Q: The target is bacterial UDP-3-O-acyl-N-acetylglucosamine deacetylase.

Target sequence: MNNFQRTLKRSVSFSGVGVHSGNLISVEIRPAAANTGIVFQRTDLPNKPYIKANAEAVFDTSLATRIGSPQAYISTIEHLMAAFFGFGIDNAIVAVNNSEMPILDGSSAPFLVLLNEAGIEELKEFRKILIVEKTIEVVDEKNPTRFIRIEPSKKPLISYVIDFGGVAAIGRQSVTMDYTAKAFCESFSFARTFGLKEEIEFLFSRGLAKGGSMENAILVSRTEGVLNAHGLRHELEFVQHKVLDCIGDLHLMGMPLLGHVIAHKAGHDLHNKLARAILENVSARTIRVPSVREANRLKSLLTFPKSLEEVQVSLSGLAVG

Starting minibinder sequence: MKFIFLLINKKGQFGFLILDEKKITKKEIKEVYKDAKKQGFYVITLLKSGSKFKYINLEEFLK

Co-folded model of the target and the binder:
């Protein structure tokens, strides 16, 4: 087994609706050289500026993760970033002709399909890992029940709690996932974003969420429950989506993470604050290329699918005409 | 043109199908879609035209 950085084998282009603008948005994802990282490009702006997708680039987390500056930004990158985690993609250029990513179905799953079609290319440069040596915690000072931390652990883990006690259809949910690309792709990548009907109606009245629909989100009414005709994809879909968002937001650190992430009522704001805190606290973590022995011991953290066939299930019983 | 169906079951497990218009009719594509939904799968549809993809609602697209 090797621990080489990855990129796409070939470019892939796609289009979809932006959740906030309602506009049709075109995207091209391109291969990139080792040590490029993930870089977005605003092709609709003068000089087509580049925006590096790292934790320090995040400047607004109120509705989605937004990177760049007020003059040149891209919003709603987290689902694609989670898909990059799922294929272990370290390097890519994402060319977008608008200020937001298309939302697609509101999960990472269609992005995984697109990356699968592009194929995976290994590069001749080793991947670094980040090892947490001491606990790092971020607490929302205004609401201390909201927190996120990472603890040292020999096994990569993420534990996530949400609590929407005032919304019976969501309630309190919790889950623990092996923090690996395989576990993400198999069990979390399908989880859709969600919103309260009343809040979405408010955003729409303000000229926001114009592309929001039951085609790209789970719509929840406080009184009627889940409004989508086919219901949920999984009974834990709500907390699974929060894990998906967390994985996407933490992939802005650009490397696999060895530790146990523990989140309680967190969100994009706390995900980013944790990412920044981990990177800044050099005494609490180690960044290095793993040795051969270490890479073998950490096989689950460092093994990534090369295609969706490695993580899909049998379709026996489906009639094909 | 190709249709890519990402099928998701109630356990959150997934599989995918690629349906090539050169090998299967639009009527047959619609029947595969309907059968998958009848069996309880959620179906995400992407159109592939060369190297370009589009996320679509198949029922609206085939009207």
């Amino acid at each position: 087994m090797n621990n080489f950085q990855r990129t796409l084998k070939r470019s892939v282009s796609f289009s979809g609706v932006g959740v906030h603008s309602g506009n049709l948005i075109s995207v091209e994802i391109r291969p990139a050289a080792a040590n490029t990282g993930i870089v977005f490009q605003r092709t609709d702006l003068p000089n087509k500026p580049y925006i590096k997708a790292n934790a320090e680039a995040v400047f607004d987390t109120s509705l989605a993760t937004r990177i760049g500056s007020p003059q040149a930004y891209i919003s709603t990158i987290e689902h694609l970033m989670a898909a990059f985690f799922g294929f272990g993609i370290d390097n890519a250029i994402v060319a977008v002709n608008n200020s937001e990513m298309p939302i697609l179905d509101g999960s990472s799953a269609p992005f995984l399909v697109l990356l699968n079609e592009a194929g995976i290319e290994e590069l001749k440069e080793f991947r670094k890992i980040l090892i947490v040596e001491k606990t790092i915690e971020v607490v929302d000072e205004k609401n201390p029940t909201r927190f996120i931390r990472i603890e040292p652990s020999k096994k990569p883990l993420i534990s996530y709690v949400i609590d929407f006690g005032g919304v019976a259809a969501i309630g309190r949910q919790s889950v623990t996932m092996d923090y690996t690309a395989k576990a993400f792709c198999e069990s979390f990548s399908f989880a859709r974003t969600f919103g309260l009907k009343e809040e979405i109606e408010f955003l729409f009245s303000r000229g926001l969420a114009k592309g929001g629909s039951m085609e790209n989100a789970i719509l929840v009414s406080r009184t009627e429950g889940v409004l989508n005709a086919h219901g949920l994809r999984h009974e834990l879909e709500f907390v699974q989506h929060k894990v998906l968002d967390c994985i996407g937001d933490l992939h802005l650190m650009g490397m696999p993470l060895l530790g146990h992430v523990i989140a309680h009522k967190a969100g994009h704001d706390l995900h980013n604050k944790l990412a920044r805190a981990i990177l800044e606290n050099v005494s609490a973590r180690t960044i290095r290329v793993p040795s051969v022995r270490e890479a073998n011991r950490l096989k689950s953290l460092l093994t990534f699918p090369k295609s969706l066939e490695e993580v899909q299930v049998s379709l026996s019983g489906l009639a094909v005409g | 043109m190709k249709f890519i169906f990402l099928l998701i079951n109630k356990k959150g497990q997934f599989g995918f199908l690629i349906l090539d218009e050169k090998k299967i009719t639009k009527k047959e594509i619609k029947e595969v879609y309907k059968d998958a939904k009848k069996q309880g799968f959620y179906v995400i549809t992407l159109l592939k035209s060369g190297s370009k993809f589009k996320y679509i609602n198949l029922e609206e697209f085939l009207k």

A: Every structure described here, and every gain, loss or lack of change, is a computational estimate rather than a measurement.

Q: What happens when the binder takes I8N and N57M together?

A: I8, on the binder's first strand, rests against target F190 and R233, while N57, in a loop, hydrogen-bonds to target E215. Predicted affinity falls, so the starting design remains the parent sequence. N8 keeps only the F190 contact, and M57 touches E215 without a hydrogen bond. Either the reduced nonpolar surface or the missing bond could be responsible.

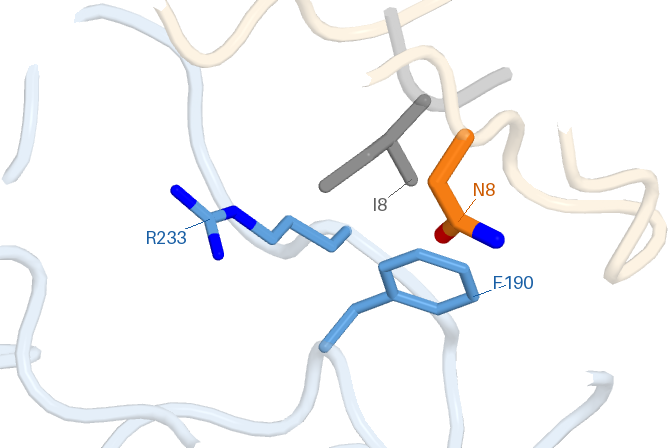
I8N with target F190 and R233, the old side chain in gray, the new one in orange and target residues in blue. In every panel, a dashed line is a polar contact in that particular model; the description keeps to bonds found in a majority of the models.

Q: What about K10H?

A: The binder's loop residue K10 only grazes target H230, L232, R233 and H234. The edit is predicted to be helpful and enters the parent sequence. H10 hydrogen-bonds to the backbone of target L232, and binder G12 gains a backbone bond with target R233. Histidine probably seats the two loops together better than flexible lysine does.

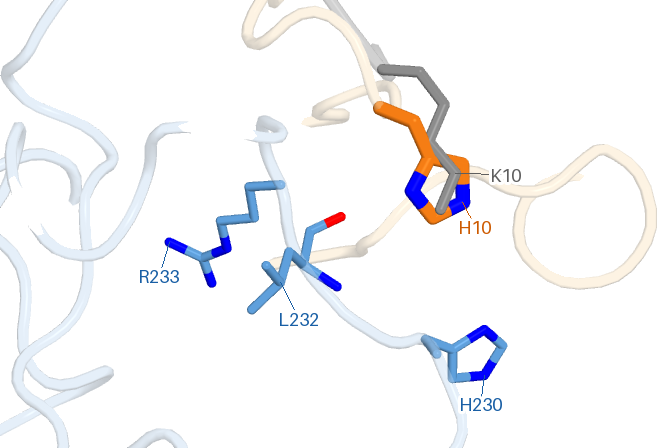
K10H with target H230, L232 and R233.

Q: How does G15A fare?

A: G15, on the binder's second strand, has little contact with nearby target Q312, V313 and L315. Predicted affinity rises, and the edit is carried forward. The new methyl group lies against L315, likely filling a small hydrophobic gap that glycine leaves open.

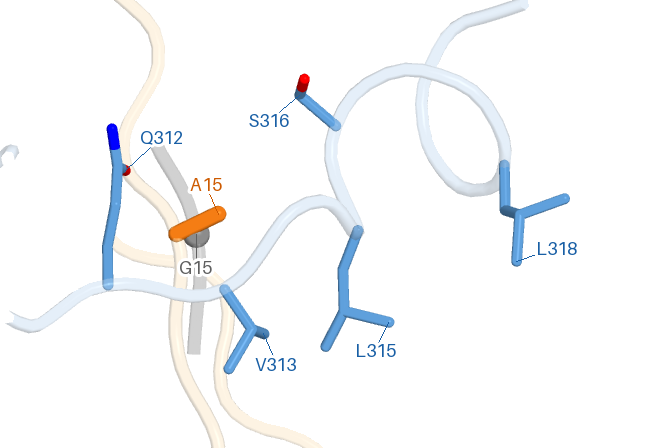
G15A with target Q312, V313, L315, S316 and L318.

Q: And Q39K combined with L46F?

A: Q39, in the binder's helix, brushes target A319, and L46, on the third strand, meets target V113 and L114. This variant is superior by the score and becomes the parent sequence. K39 contacts target V320 and forms a backbone bond with G321, while F46 adds target P110 to the leucine's contacts. Binder N9 also gains a hydrogen bond to the backbone of A319. The larger ring may cover the nonpolar face of the target helix more fully, but neither edit can be credited alone.

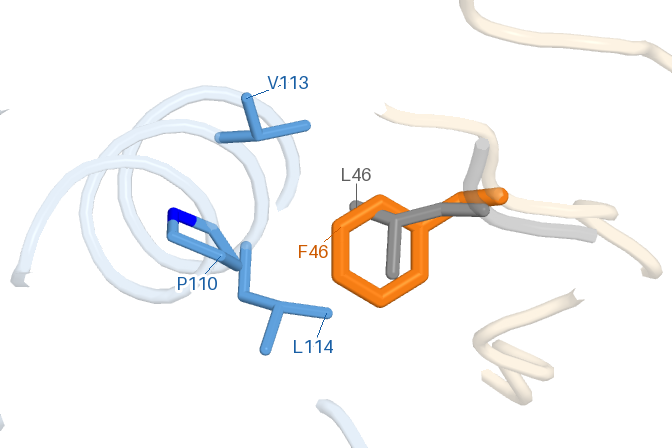
L46F with target P110, V113 and L114.

Q: What do E21M and I44T do?

A: Binder E21 is in a loop with no lasting target contact, whereas I44, on the third strand, sits against target D105 and P110. Predicted affinity falls sharply, and both edits are dropped. M21 stays out of contact, and T44 hardly reaches the isoleucine's partners. Poorer packing by the smaller, polar threonine is a plausible cause, though the edits are not separated.

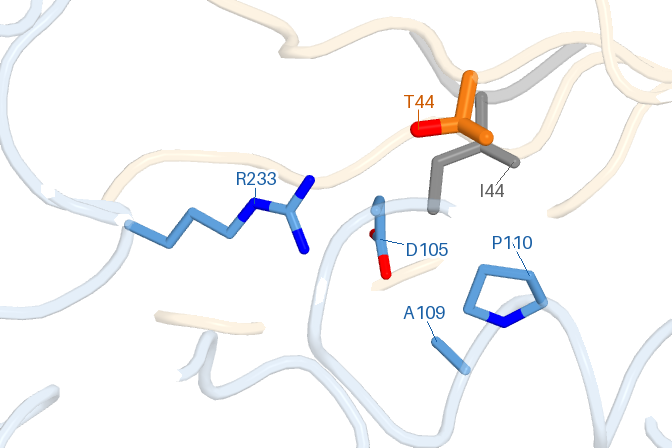
I44T with target D105, A109, P110 and R233.

Q: How does a variant with H10V and S51L compare?

A: Binder H10 bonds to the backbone of target L232, and S51, in another loop, pairs its backbone with target S13. The variant is far inferior by the score and is set aside. L51 keeps its pairing and adds contact with target R10, but V10 only skims target R233 and H234. Valine's side chain cannot hydrogen-bond, which may explain the decline, although L51 could contribute.

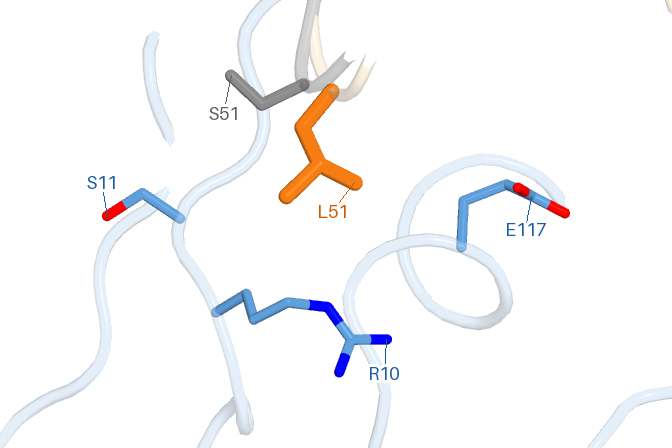
S51L with target R10, S11 and E117.

Q: What about H10L alone?

A: This replaces the same histidine bonded to target L232, and it is predicted to be very harmful, so H10 stays. Leucine lies against target R233, but the L232 bond disappears, as do the bonds from binder G12 to R233 and from binder N9 to target A319. Nonpolar contact apparently cannot replace a polar link that helps position the loop.

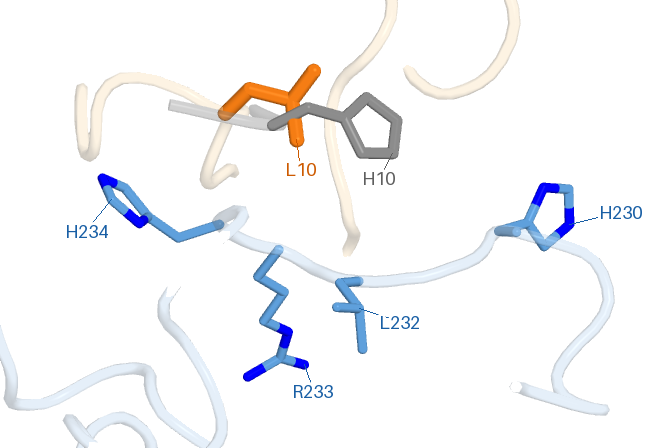
H10L with target H230, L232, R233 and H234.

Q: What follows from K37G?

A: K37 reaches from the binder's helix to hydrogen-bond with target H230. Predicted affinity falls steeply, and the parent sequence keeps lysine. Glycine has no stable target contact, and the binder shifts position, losing contacts such as that of its I4 with target E117. Removing the bond probably matters, and glycine may also loosen the helix.

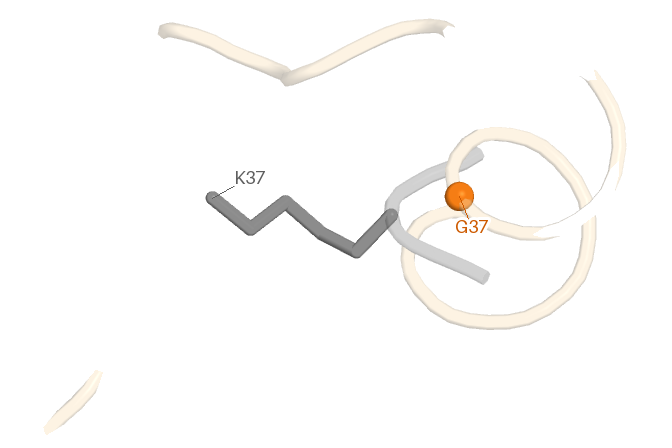
K37G, with the old binder laid onto the new pose and no target residue close enough to be drawn.

Q: How does Q13F turn out?

A: Q13, on the binder's second strand, leans on target V313. By the score the variant is much inferior, and it is not retained. F13 scarcely meets V313, while binder I8 loses target R233 and binder N9 loses target L318 and A319. The rigid ring seems to fit poorly and disturb the neighboring strand.

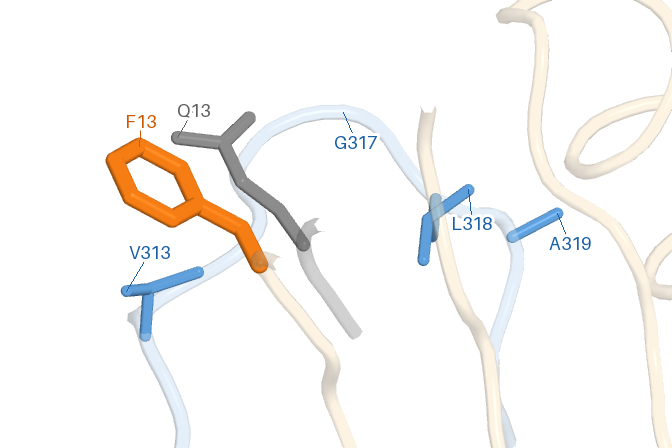
Q13F with target V313, G317, L318 and A319.

Q: What if H10K is paired with Y55H?

A: Binder H10 bonds to target L232, while Y55, on the fourth strand, contacts target L104 and D105 and bonds to the D105 backbone. The pair is predicted to be strongly harmful and is discarded. K10 bonds to the backbone of target H230 instead, and H55 retains only L104. The earlier advantage of histidine over lysine suggests that the reversal costs something, and losing D105 may add to it.

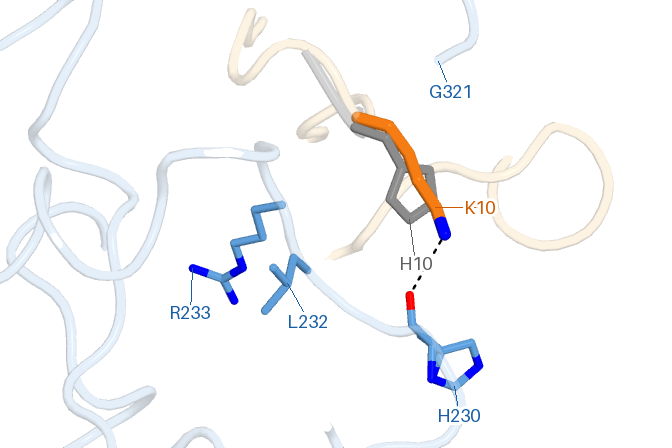
H10K with target H230, L232, R233 and G321.

Q: And Q13Y with K52Y?

A: Binder Q13 contacts target V313, and K52, on the fourth strand, lightly touches target S13. There is a large fall in predicted affinity, leaving the parent sequence unchanged. Y52 gains contacts with target S13 and F14 and a hydrogen bond to S15. However, Y13 trades V313 for target L315, and binder N9 again loses L318 and A319. The resemblance to Q13F suggests that an aromatic ring at position 13 is the problem, without ruling out Y52.

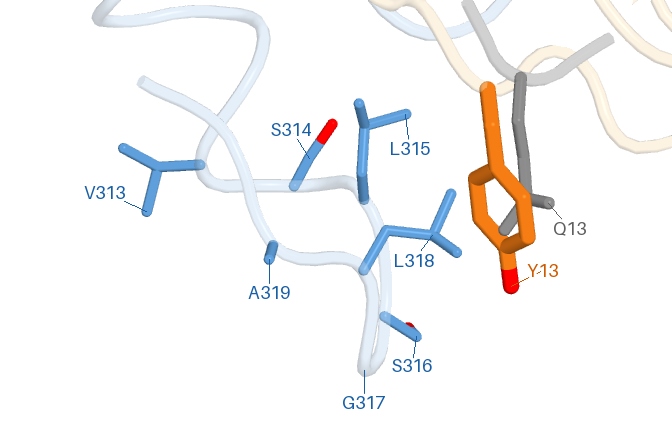
Q13Y with target V313, L315, L318, A319 and their neighbors.

Q: What does K52S do by itself?

A: Binder K52 has just that glancing contact with target S13. The edit is predicted to be harmless, but offers no clear gain and is not adopted. Serine touches S13 just as lightly, so the lysine side chain probably contributes little to the interface.

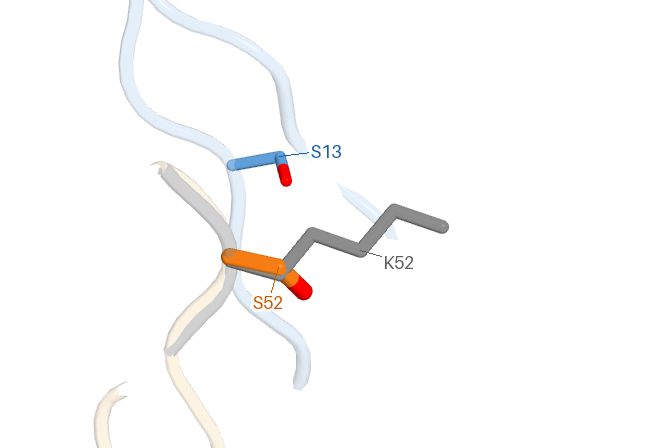
K52S with target S13.

Q: How about F16H together with Y42F?

A: F16, on the binder's second strand, contacts target L308, E309 and Q312, and its backbone bonds to Q312. Y42, on the third strand, lies against target R192, H230 and R233 and bonds to the G231 backbone. Predicted affinity rises, and both edits join the parent sequence. H16 keeps L308, E309 and the backbone bond, and adds a side-chain hydrogen bond to Q312. F42 gives up R192 and the G231 bond, settling against target H230, L232 and R233. The gain could come from the new polar link, a better seated ring, or both.

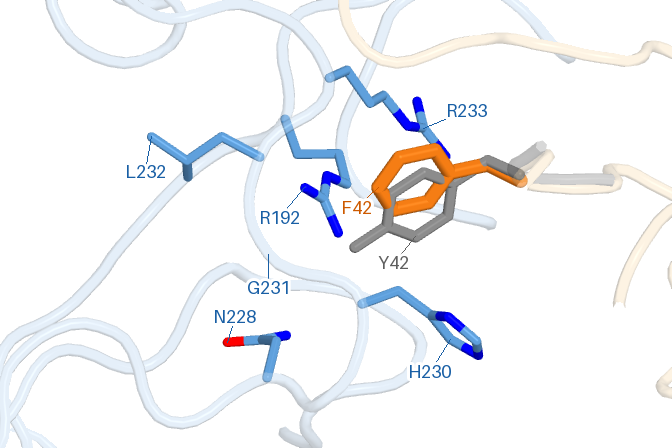
Y42F with target R192, H230, G231, L232 and R233.

Q: Where does F53H lead?

A: F53, on the binder's fourth strand, sits among target V12, F14, L114 and E117 and pairs its backbone with target S13 and S15. The edit is predicted to be severely harmful, so phenylalanine stays. H53 keeps the pairing and adds a bond to the S13 backbone, but loses V12 and E117, and the whole binder moves. This largely hydrophobic pocket probably suits phenylalanine better than a smaller, polar ring.

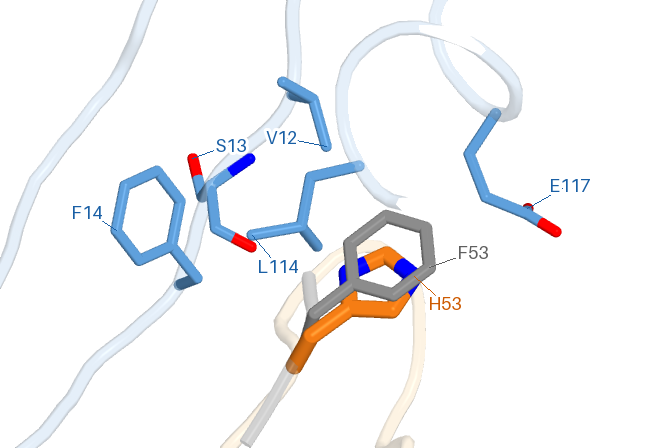
F53H with target V12, S13, F14, L114 and E117.

Q: What is the effect of F14Q and I56V?

A: Binder F14, on the second strand, touches target C185, E186, F190, V311 and Q312 and pairs its backbone with V313. The binder's loop residue I56 has no persistent target contact. Predicted affinity is essentially unchanged, and neither edit is kept. Q14 preserves F190 and the backbone pairing while hydrogen-bonding to target S189 and the C185 backbone, and V56 remains out of contact. The new bonds may roughly offset the lost aromatic packing.

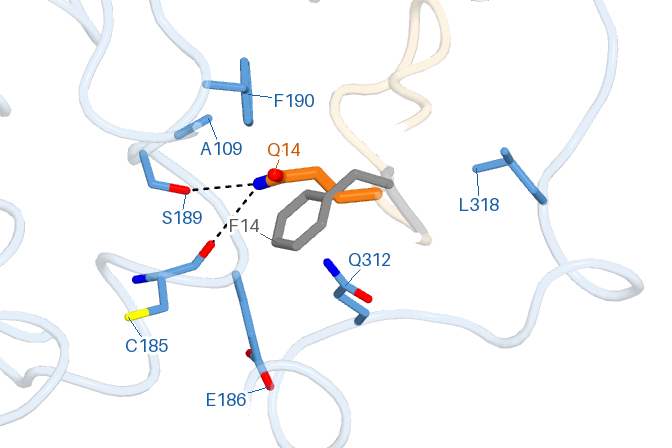
F14Q with target C185, E186, S189, F190 and Q312.

Q: Which design is best overall?

A: The one carrying K10H, G15A, F16H, Q39K, Y42F and L46F. It is far superior to the start by the score, and its interface is predicted with confidence.

Final sequence: MKFIFLLINHKGQFAHLILDEKKITKKEIKEVYKDAKKKGFFVITFLKSGSKFKYINLEEFLK

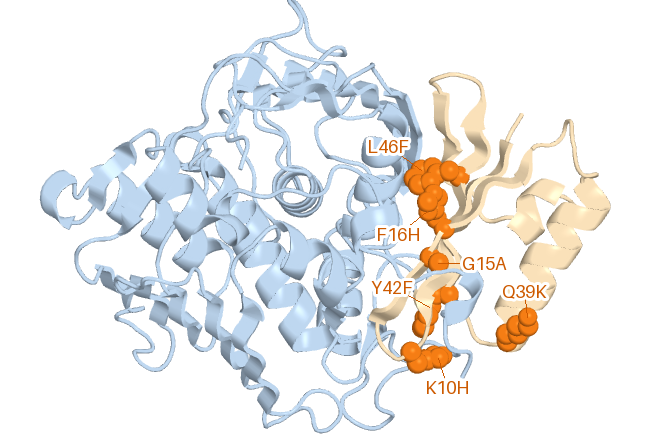
The final complex, with the target in pale blue, the binder in pale orange and the side chains that differ from the start as orange spheres.

Q: What does this target want from a binder?

A: The predictions favor a binder that pairs its backbone with target S13, S15, R233 and V313 and covers the patch around target P110, V113 and L114 with hydrophobic side chains, here I44, F46 and F53. They favor histidine at binder position 10 and lysine at 37 for hydrogen bonds to target L232 and H230, and alanine over glycine at 15, beside target L315. Binder K39 with F46, and H16 with F42, are favored as pairs, and the case for keeping I8, I44 and Y55 likewise rests on combined edits. Glutamine at 14 and serine at 52 appear tolerated. The predictions argue against aliphatic side chains at binder position 10, aromatic rings at 13, glycine at 37, and smaller polar residues at 53 and probably 44.